# Shaping a minibinder for the sulfur carrier protein CysO

The target is the sulfur carrier protein CysO from Chloroflexota.

Target sequence: MAKVRLAPVLRSFAGGSKIVNAQGDTLGALLTNLYQSYPSLKEQIQPEQELSRFVNVYVDDQDVRYLQGLETPVSESATVTLLPAMAGGR

Starting binder: SNPPVSIEELAAYSPERKAREAEKILREGESDNDADLLFVLAGSASPEVLEVLRKAGKVTPKALEALRDALDFGENPELREAIRRVLARQ

Here is the predicted structure of the unmutated complex.
Amino acid sequence: MAKVRLAPVLRSFAGGSKIVNAQGDTLGALLTNLYQSYPSLKEQIQPEQELSRFVNVYVDDQDVRYLQGLETPVSESATVTLLPAMAGGR
Amino acid sequence: SNPPVSIEELAAYSPERKAREAEKILREGESDNDADLLFVLAGSASPEVLEVLRKAGKVTPKALEALRDALDFGENPELREAIRRVLARQ
Repeated sequence: MAKVRLAPVLRSFAGGSKIVNAQGDTLGALLTNLYQSYPSLKEQIQPEQELSRFVNVYVDDQDVRYLQGLETPVSESATVTLLPAMAGGR
Repeated sequence: SNPPVSIEELAAYSPERKAREAEKILREGESDNDADLLFVLAGSASPEVLEVLRKAGKVTPKALEALRDALDFGENPELREAIRRVLARQ
């Protein structure tokens, strides 16, 4: 299972957890698995079919918007990081 | 526990409101919701928020928690330096 690291503002939607495990060969599949355990995260991360423009997703520190988006491959050793888009700053 | 604050709602704050809310939480923040808000506000790294951080004196324990998380997730060099200086002054 890959590790999903949650920024503080998202932890309330996962029972206070900083890191949770999720299963899936792509980011899309992994997120769908995550939402089964924490349905409230879906509202924040992916309320529709696409990722919210207010949330950034990284796979091993690479922004998936510059990869394959929801089709980005996720290995079992990967770390997926979820944080507010505005927290990325300049 | 308080209802979580929506990331989308926070993104709608003006830069001036972000700075005022951040300054208030640095001075008075006591709740998990305050820490969550400060994490997102600081992470925006706007010039107004950076200036609030640069001028901050002693901050609450909850604010320190939020700032440590913002360091852990933040990539912006000016934000990181501003937070590091706040932490050093405690």

Every effect described here rests on a model's assessment of a predicted interface, so structures and outcomes alike are computed, not measured.

## Polar contacts on helices 3 and 5

What happens when D72A removes a negative charge from the binder's helix 5?

Result: Predicted affinity is about the same, and the starting design stays. Binder Asp72 forms a salt bridge with target Arg5, whereas alanine has no lasting partner. The binder shifts: its Phe39 gains target Leu83, its Phe73 leaves target Ala7, and its Ser44 loses a backbone hydrogen bond to target Met86. The salt bridge appears dispensable here.

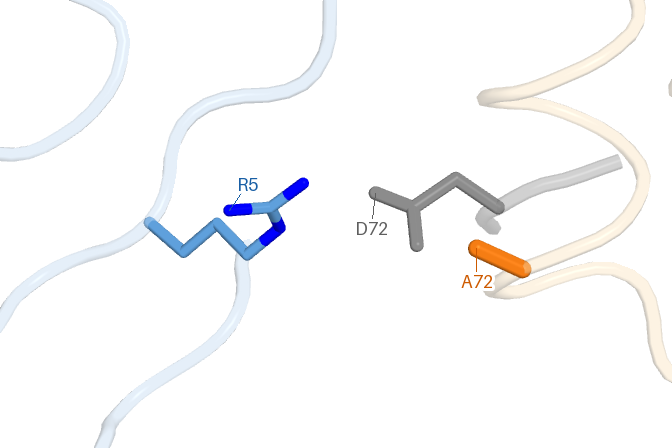
D72A beside target Arg5, with the old side chain in gray, the new one in orange and the target in blue. The close-ups each come from a single predicted structure, whose polar contacts are dashed; the text follows the consensus of the predictions, so the two can differ.

How does S44V, which puts a branched side chain into helix 3, fare?

Result: The mutant is less likely to bind, by the model, and is dropped. Binder Ser44 rests against target Met86, and their backbones share a hydrogen bond. With valine, the model cannot place the binder reliably, perhaps because so close an approach leaves little room for branching.

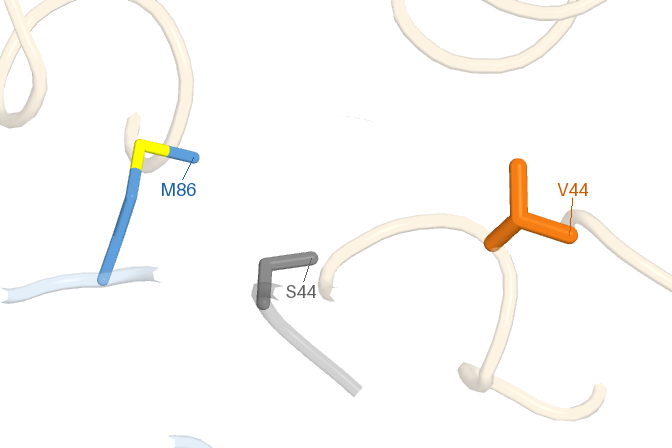
S44V laid onto the earlier design's pose, beside target Met86.

What does lengthening an acid on helix 5, through D69E, do?

Result: Predicted affinity is higher, and Glu69 joins the best design so far. Both acids touch target Pro8 and form a salt bridge with target Arg11, so the contacts alone do not explain the gain. The extra methylene may let the charges meet with less strain.

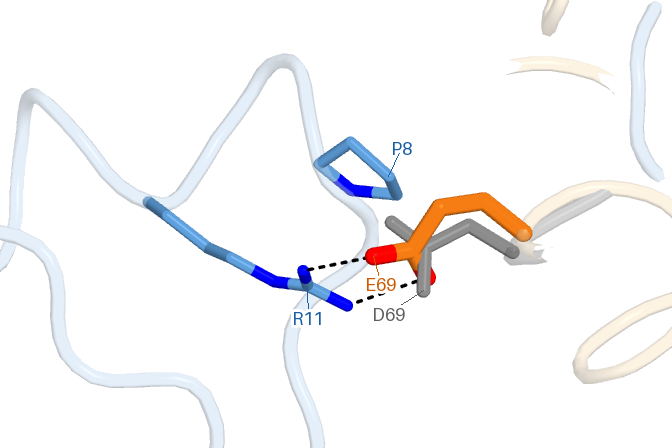
D69E with target Pro8 and Arg11.

## The end of helix 5 and its loop

What follows from L10I/L41R/F73V, spread over helices 1, 3 and 5?

Result: Predicted affinity is far lower, and none of the replacements is kept. Binder Leu10 and Leu41 only graze target Met86, while binder Phe73 lies against target Arg5, Leu6, Ala7, Pro8, Thr81 and Leu83. The mutant has no dependable placement. Losing the ring is a plausible cause, since valine cannot cover the same surface, but the three effects cannot be separated.

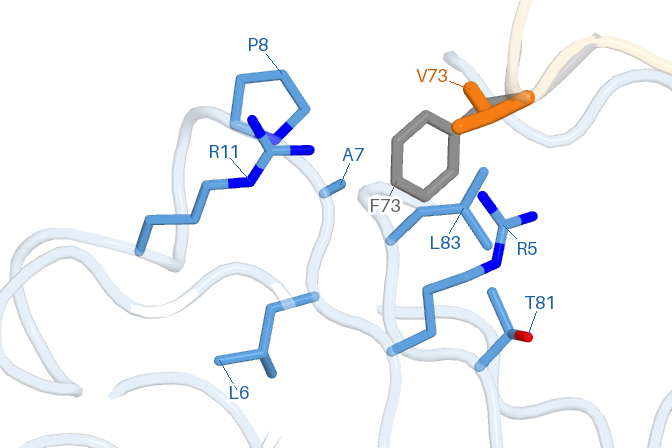
F73V laid onto the earlier pose, among target Arg5, Leu6, Ala7, Pro8, Arg11, Thr81 and Leu83.

And if that ring gains a hydroxyl, with F73Y?

Result: By the model, binding is about as likely as before, so Phe73 stays. Tyrosine keeps target Arg5, Ala7, Pro8 and Leu83, and trades packing against Leu6 and Thr81 for hydrogen bonds to the Leu6 backbone and Arg11. These may only repay the lost packing and the cost of taking a hydroxyl out of water.

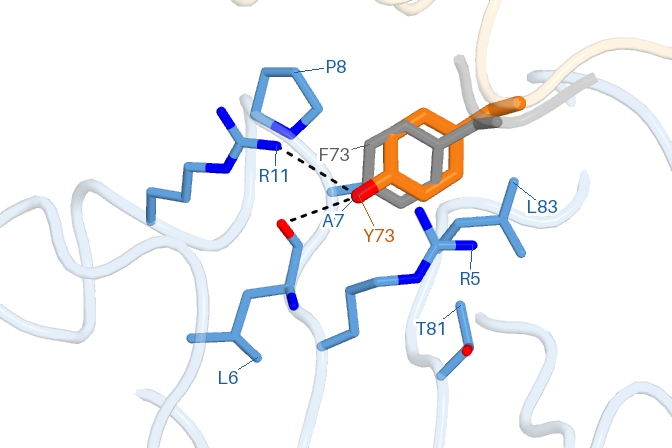
F73Y among target Arg5, Leu6, Ala7, Pro8, Arg11, Thr81 and Leu83.

What comes of G74Y, which places a ring in the adjoining loop?

Result: Predicted affinity is far higher, and Tyr74 is carried forward. Glycine has no stable contact, while tyrosine lies against target Leu83. The backbones of binder Phe73 and Asn76 also gain hydrogen bonds to target Arg90. Covering more nonpolar surface probably helps, and replacing a flexible glycine may steady the loop.

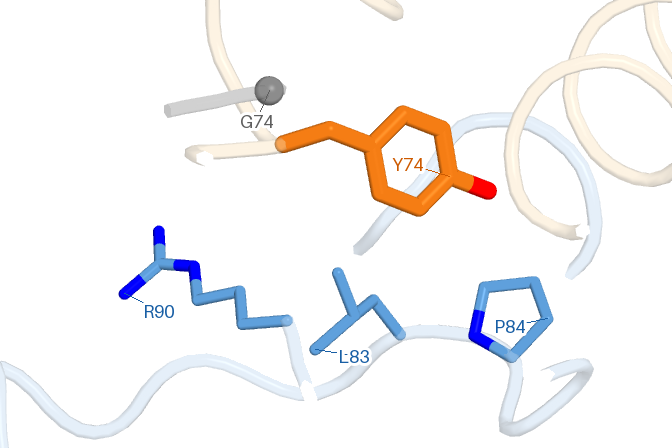
G74Y with target Leu83, Pro84 and Arg90.

## Helix 1 and the central helices

How does the interface respond when E8M swaps an acid on helix 1 for a nonpolar chain?

Result: The model makes this mutant less likely to bind, so Glu8 remains. Glutamate leans on target Phe54, and methionine does not hold that contact. Elsewhere, binder Pro4 meets target Phe13, and binder Glu75 moves away from target Asp61. A greasier side chain does not necessarily settle against a nearby aromatic ring.

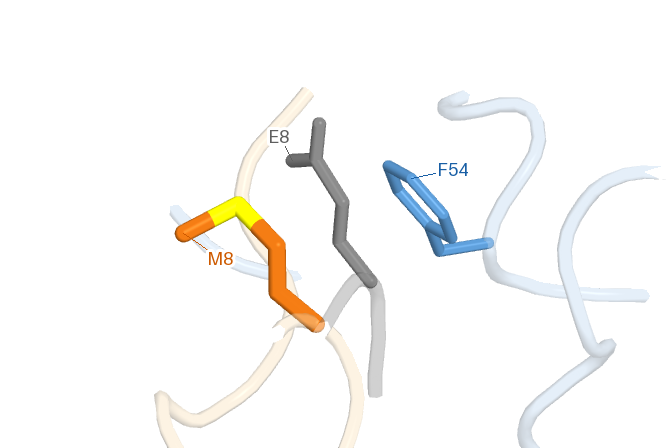
E8M beside target Phe54.

Suppose side chains on helices 1, 3 and 5 all grow, in A11Y/S44M/D72E?

Result: Predicted affinity is much lower, and the mutant is set aside. Binder Ala11 touches target Phe54 and Met86; tyrosine keeps Phe54 and hydrogen bonds to the backbone of target Ala85. Binder Glu72 preserves the bridge to target Arg5. However, binder Met44 only brushes target Met86 and Ala87, and binder Lys18 and Val40 lose Met86, although Tyr74 reaches it. Added bulk may disrupt the fit around Met86, but no single replacement can be blamed.

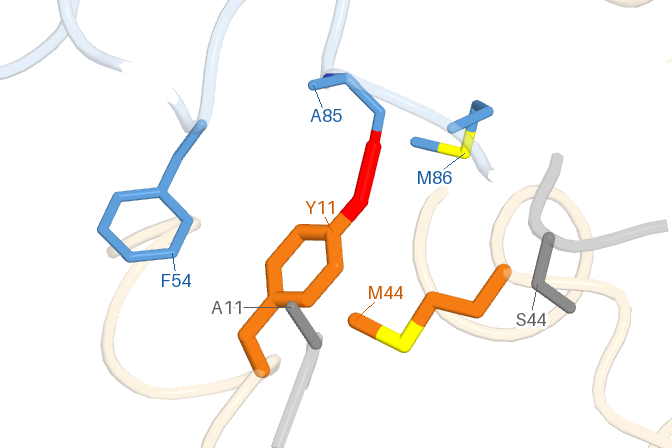
A11Y and S44M with target Phe54, Ala85 and Met86.

What about F39Q/E69R/N76T, which alters helix 3, helix 5 and the loop?

Result: Binding is far less likely, by the model, and nothing is carried forward. Beforehand, binder Phe39 covers target Ala7, Pro8 and Pro84, binder Glu69 pairs with target Arg11, and binder Asn76 bonds through its backbone to target Arg90. Afterward, no reliable complex emerges. Both the missing ring and a positive charge facing Arg11 could contribute.

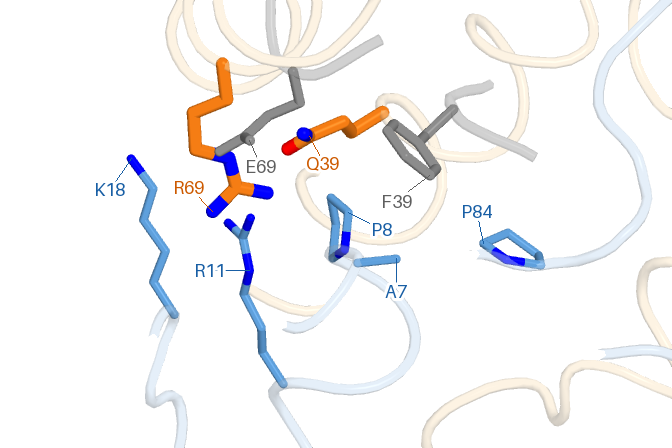
F39Q and E69R with target Ala7, Pro8, Arg11, Lys18 and Pro84.

What if position 69 alone changes, through E69V?

Result: Predicted affinity is far lower, so Glu69 is retained. Valine still touches target Pro8 but cannot form the salt bridge with target Arg11. Together with the aspartate comparison, this suggests that the position needs a negative charge and benefits from glutamate's reach.

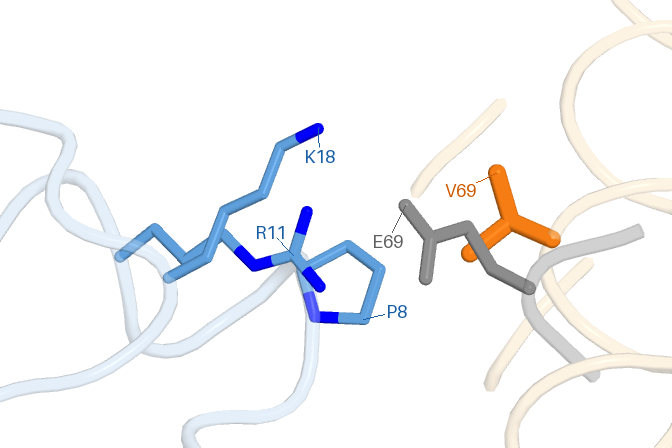
E69V with target Pro8, Arg11 and Lys18.

## Charges in the loop

What does shortening a loop acid with E75D do?

Result: Predicted affinity is essentially unchanged, and the best design so far stands. Binder Glu75 touches target Arg90 and forms a salt bridge with it, but also sits near the like charge of target Asp61. Aspartate engages neither, so a lost attraction and a lost repulsion may cancel.

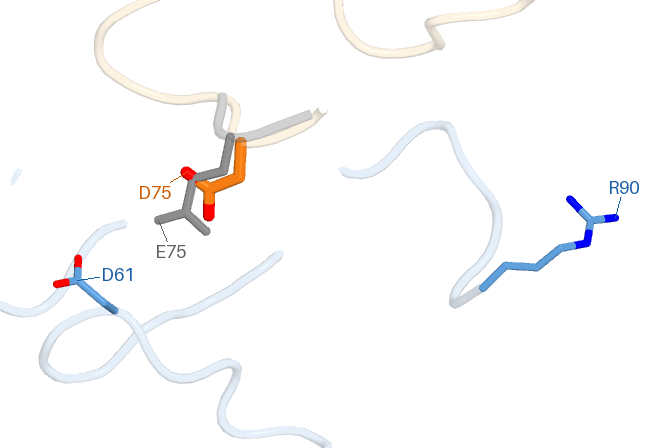
E75D with target Asp61 and Arg90.

How does D36I/E75R/E81A, which replaces three binder acids, compare?

Result: The mutant is more likely to bind, by the model, and becomes the best design so far. On helix 3, Ile36 keeps aspartate's contact with target Val9 and adds Pro8. Binder Arg75 lies against target Tyr58 and pairs with Asp61, though it approaches the positive target Arg5. The binder's links to target Arg90 are lost, and position 81, on helix 6, has no lasting contact either way. Better nonpolar packing and better charge matching are both plausible, but neither is tested alone.

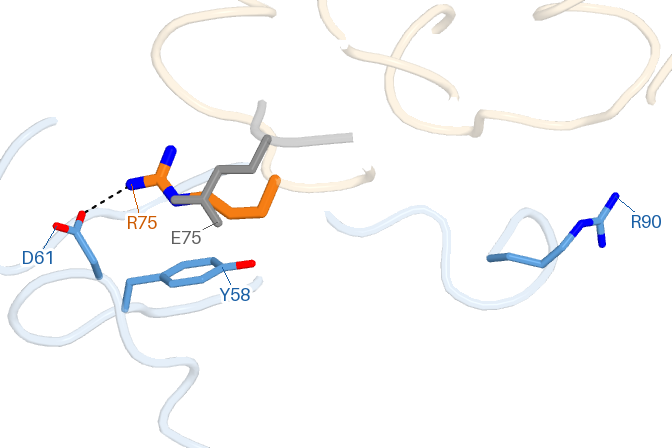
E75R with target Tyr58, Asp61 and Arg90.

## Around target Pro84 and Met86

What is the effect of K18N on the binder's helix 2?

Result: Predicted affinity is lower, and the lysine stays. Binder Lys18 rests against target Met86, which the shorter asparagine scarcely reaches. Lysine's long hydrocarbon stem probably serves as a packing surface. Binder Glu69, Asp72 and Phe73 gain contacts with the target's own Lys18, apparently without making up the difference.

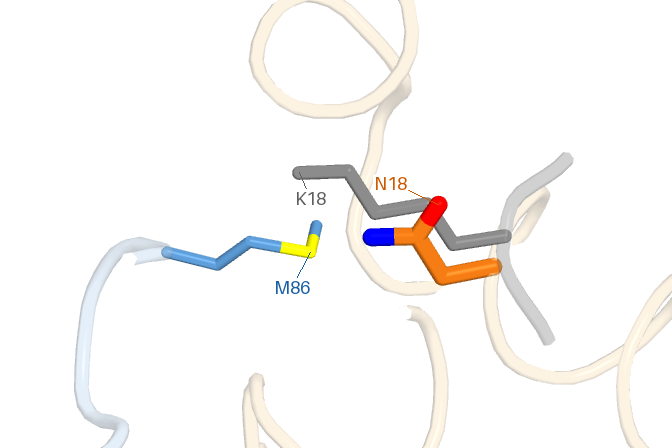
K18N beside target Met86.

What happens when F39Y adds a hydroxyl to the ring on helix 3?

Result: By the model, this mutant is much less likely to bind, so Phe39 is kept. Either ring touches target Ala7, Pro8 and Pro84. Binder Ile36 loses target Pro8, while binder Glu69 gains a bridge to target Lys18. These small changes hardly explain so large a drop; the hydroxyl may be costly to bury in a nonpolar patch.

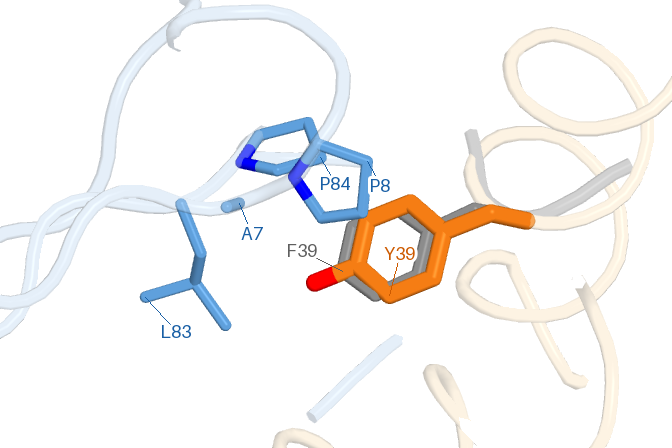
F39Y with target Ala7, Pro8, Leu83 and Pro84.

And if L10V/S44G/R75G trims helix 1, helix 3 and the loop?

Result: Predicted affinity is far lower, and the replacements are discarded. The model finds no settled arrangement. Binder Leu10 has little contact to lose, but Ser44 sits against target Met86, and Arg75 engages target Tyr58 and Asp61. The glycines remove those side chains and may loosen the backbone, though each one's share is unknown.

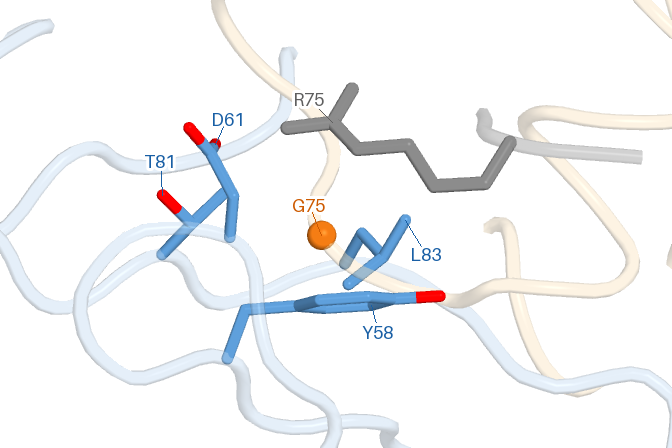
R75G laid onto the earlier pose, with target Tyr58, Asp61, Thr81 and Leu83.

## The flanks of the interface

How does a ring at position 72 of helix 5, D72F, fare?

Result: The model finds binding far less likely, and Asp72 stays. Phenylalanine cannot form the salt bridge to target Arg5, and the binder's placement becomes uncertain. Since alanine is tolerated in the starting design, the ring's bulk is a likelier cause than the missing charge, though the surrounding binder has changed since then.

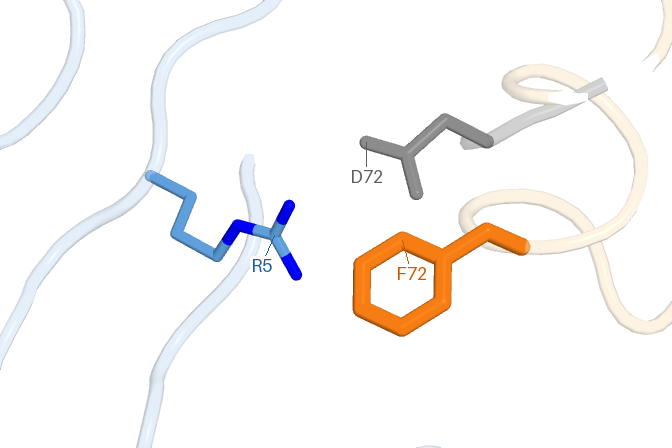
D72F beside target Arg5.

What if E8D keeps the charge on helix 1 but shortens the side chain?

Result: Predicted affinity is much lower, so Glu8 is retained. Glutamate touches target Phe54, whereas the aspartate mutant yields no trustworthy complex. Methionine also falls short here, which suggests that length and charge both matter. Aspartate's weaker tendency to form helices may add to the loss.

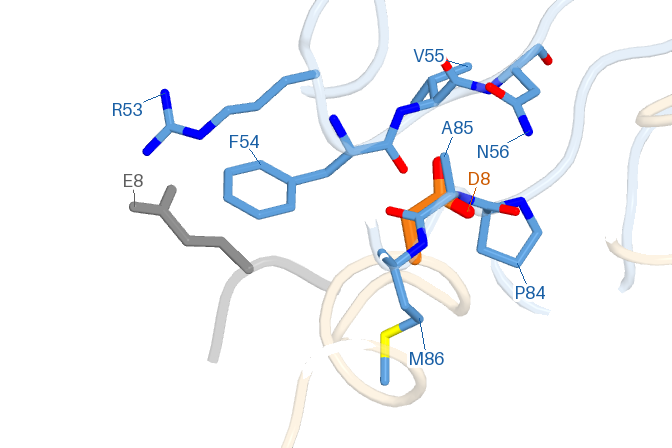
E8D laid onto the earlier pose, with target Arg53 to Asn56 and Pro84 to Met86.

What do the conservative replacements I36V/S44A/D72E do on helices 3 and 5?

Result: This mutant is far less likely to bind, by the model, and is not kept. Beforehand, binder Ile36 meets target Pro8 and Val9, binder Ser44 meets target Met86, and binder Asp72 pairs with target Arg5. The mutant cannot be placed with confidence, so its contacts offer no explanation. Several small misfits may add up, or one may dominate.

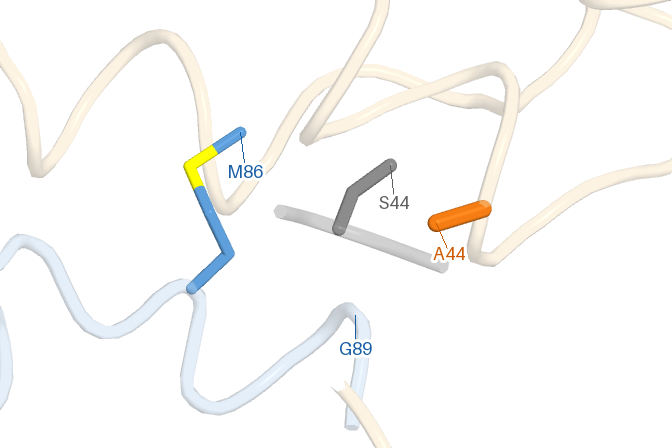
S44A laid onto the earlier pose, with target Met86 and Gly89.

## The whole interface

The best design overall carries D36I/D69E/G74Y/E75R/E81A. Its predicted affinity is far higher than that of the starting binder, and its interface is modelled with confidence.

Final binder: SNPPVSIEELAAYSPERKAREAEKILREGESDNDAILLFVLAGSASPEVLEVLRKAGKVTPKALEALREALDFYRNPELRAAIRRVLARQ

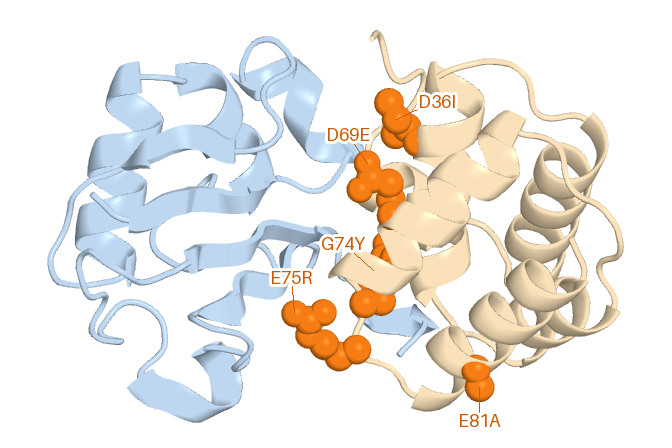
The final complex, with the target in pale blue, the binder in pale orange and side chains that differ from the start as orange spheres.

The predictions favor a binder that covers two largely nonpolar stretches of CysO, Ala7 to Val9 and Leu83 to Met86. Binder Phe39, Phe73 and Tyr74 supply the rings, supported by Ile7, Ile36 and Val40. Position 73 accepts tyrosine, while position 39 strongly prefers phenylalanine to it.

Around this core, the model favors glutamate at binder position 69 for target Arg11, glutamate at 8 against target Phe54, and a long lysine at 18 and serine at 44 beside target Met86. Arginine at 75 appears to suit target Tyr58 and Asp61, although its support comes only from a combined mutant.

The predictions argue against removing the charge at binder position 69, shortening positions 8 or 18, or putting a bulky ring at 72. Ser44 is also best left alone, since every mutant that replaces it, singly or in company, has lower predicted affinity.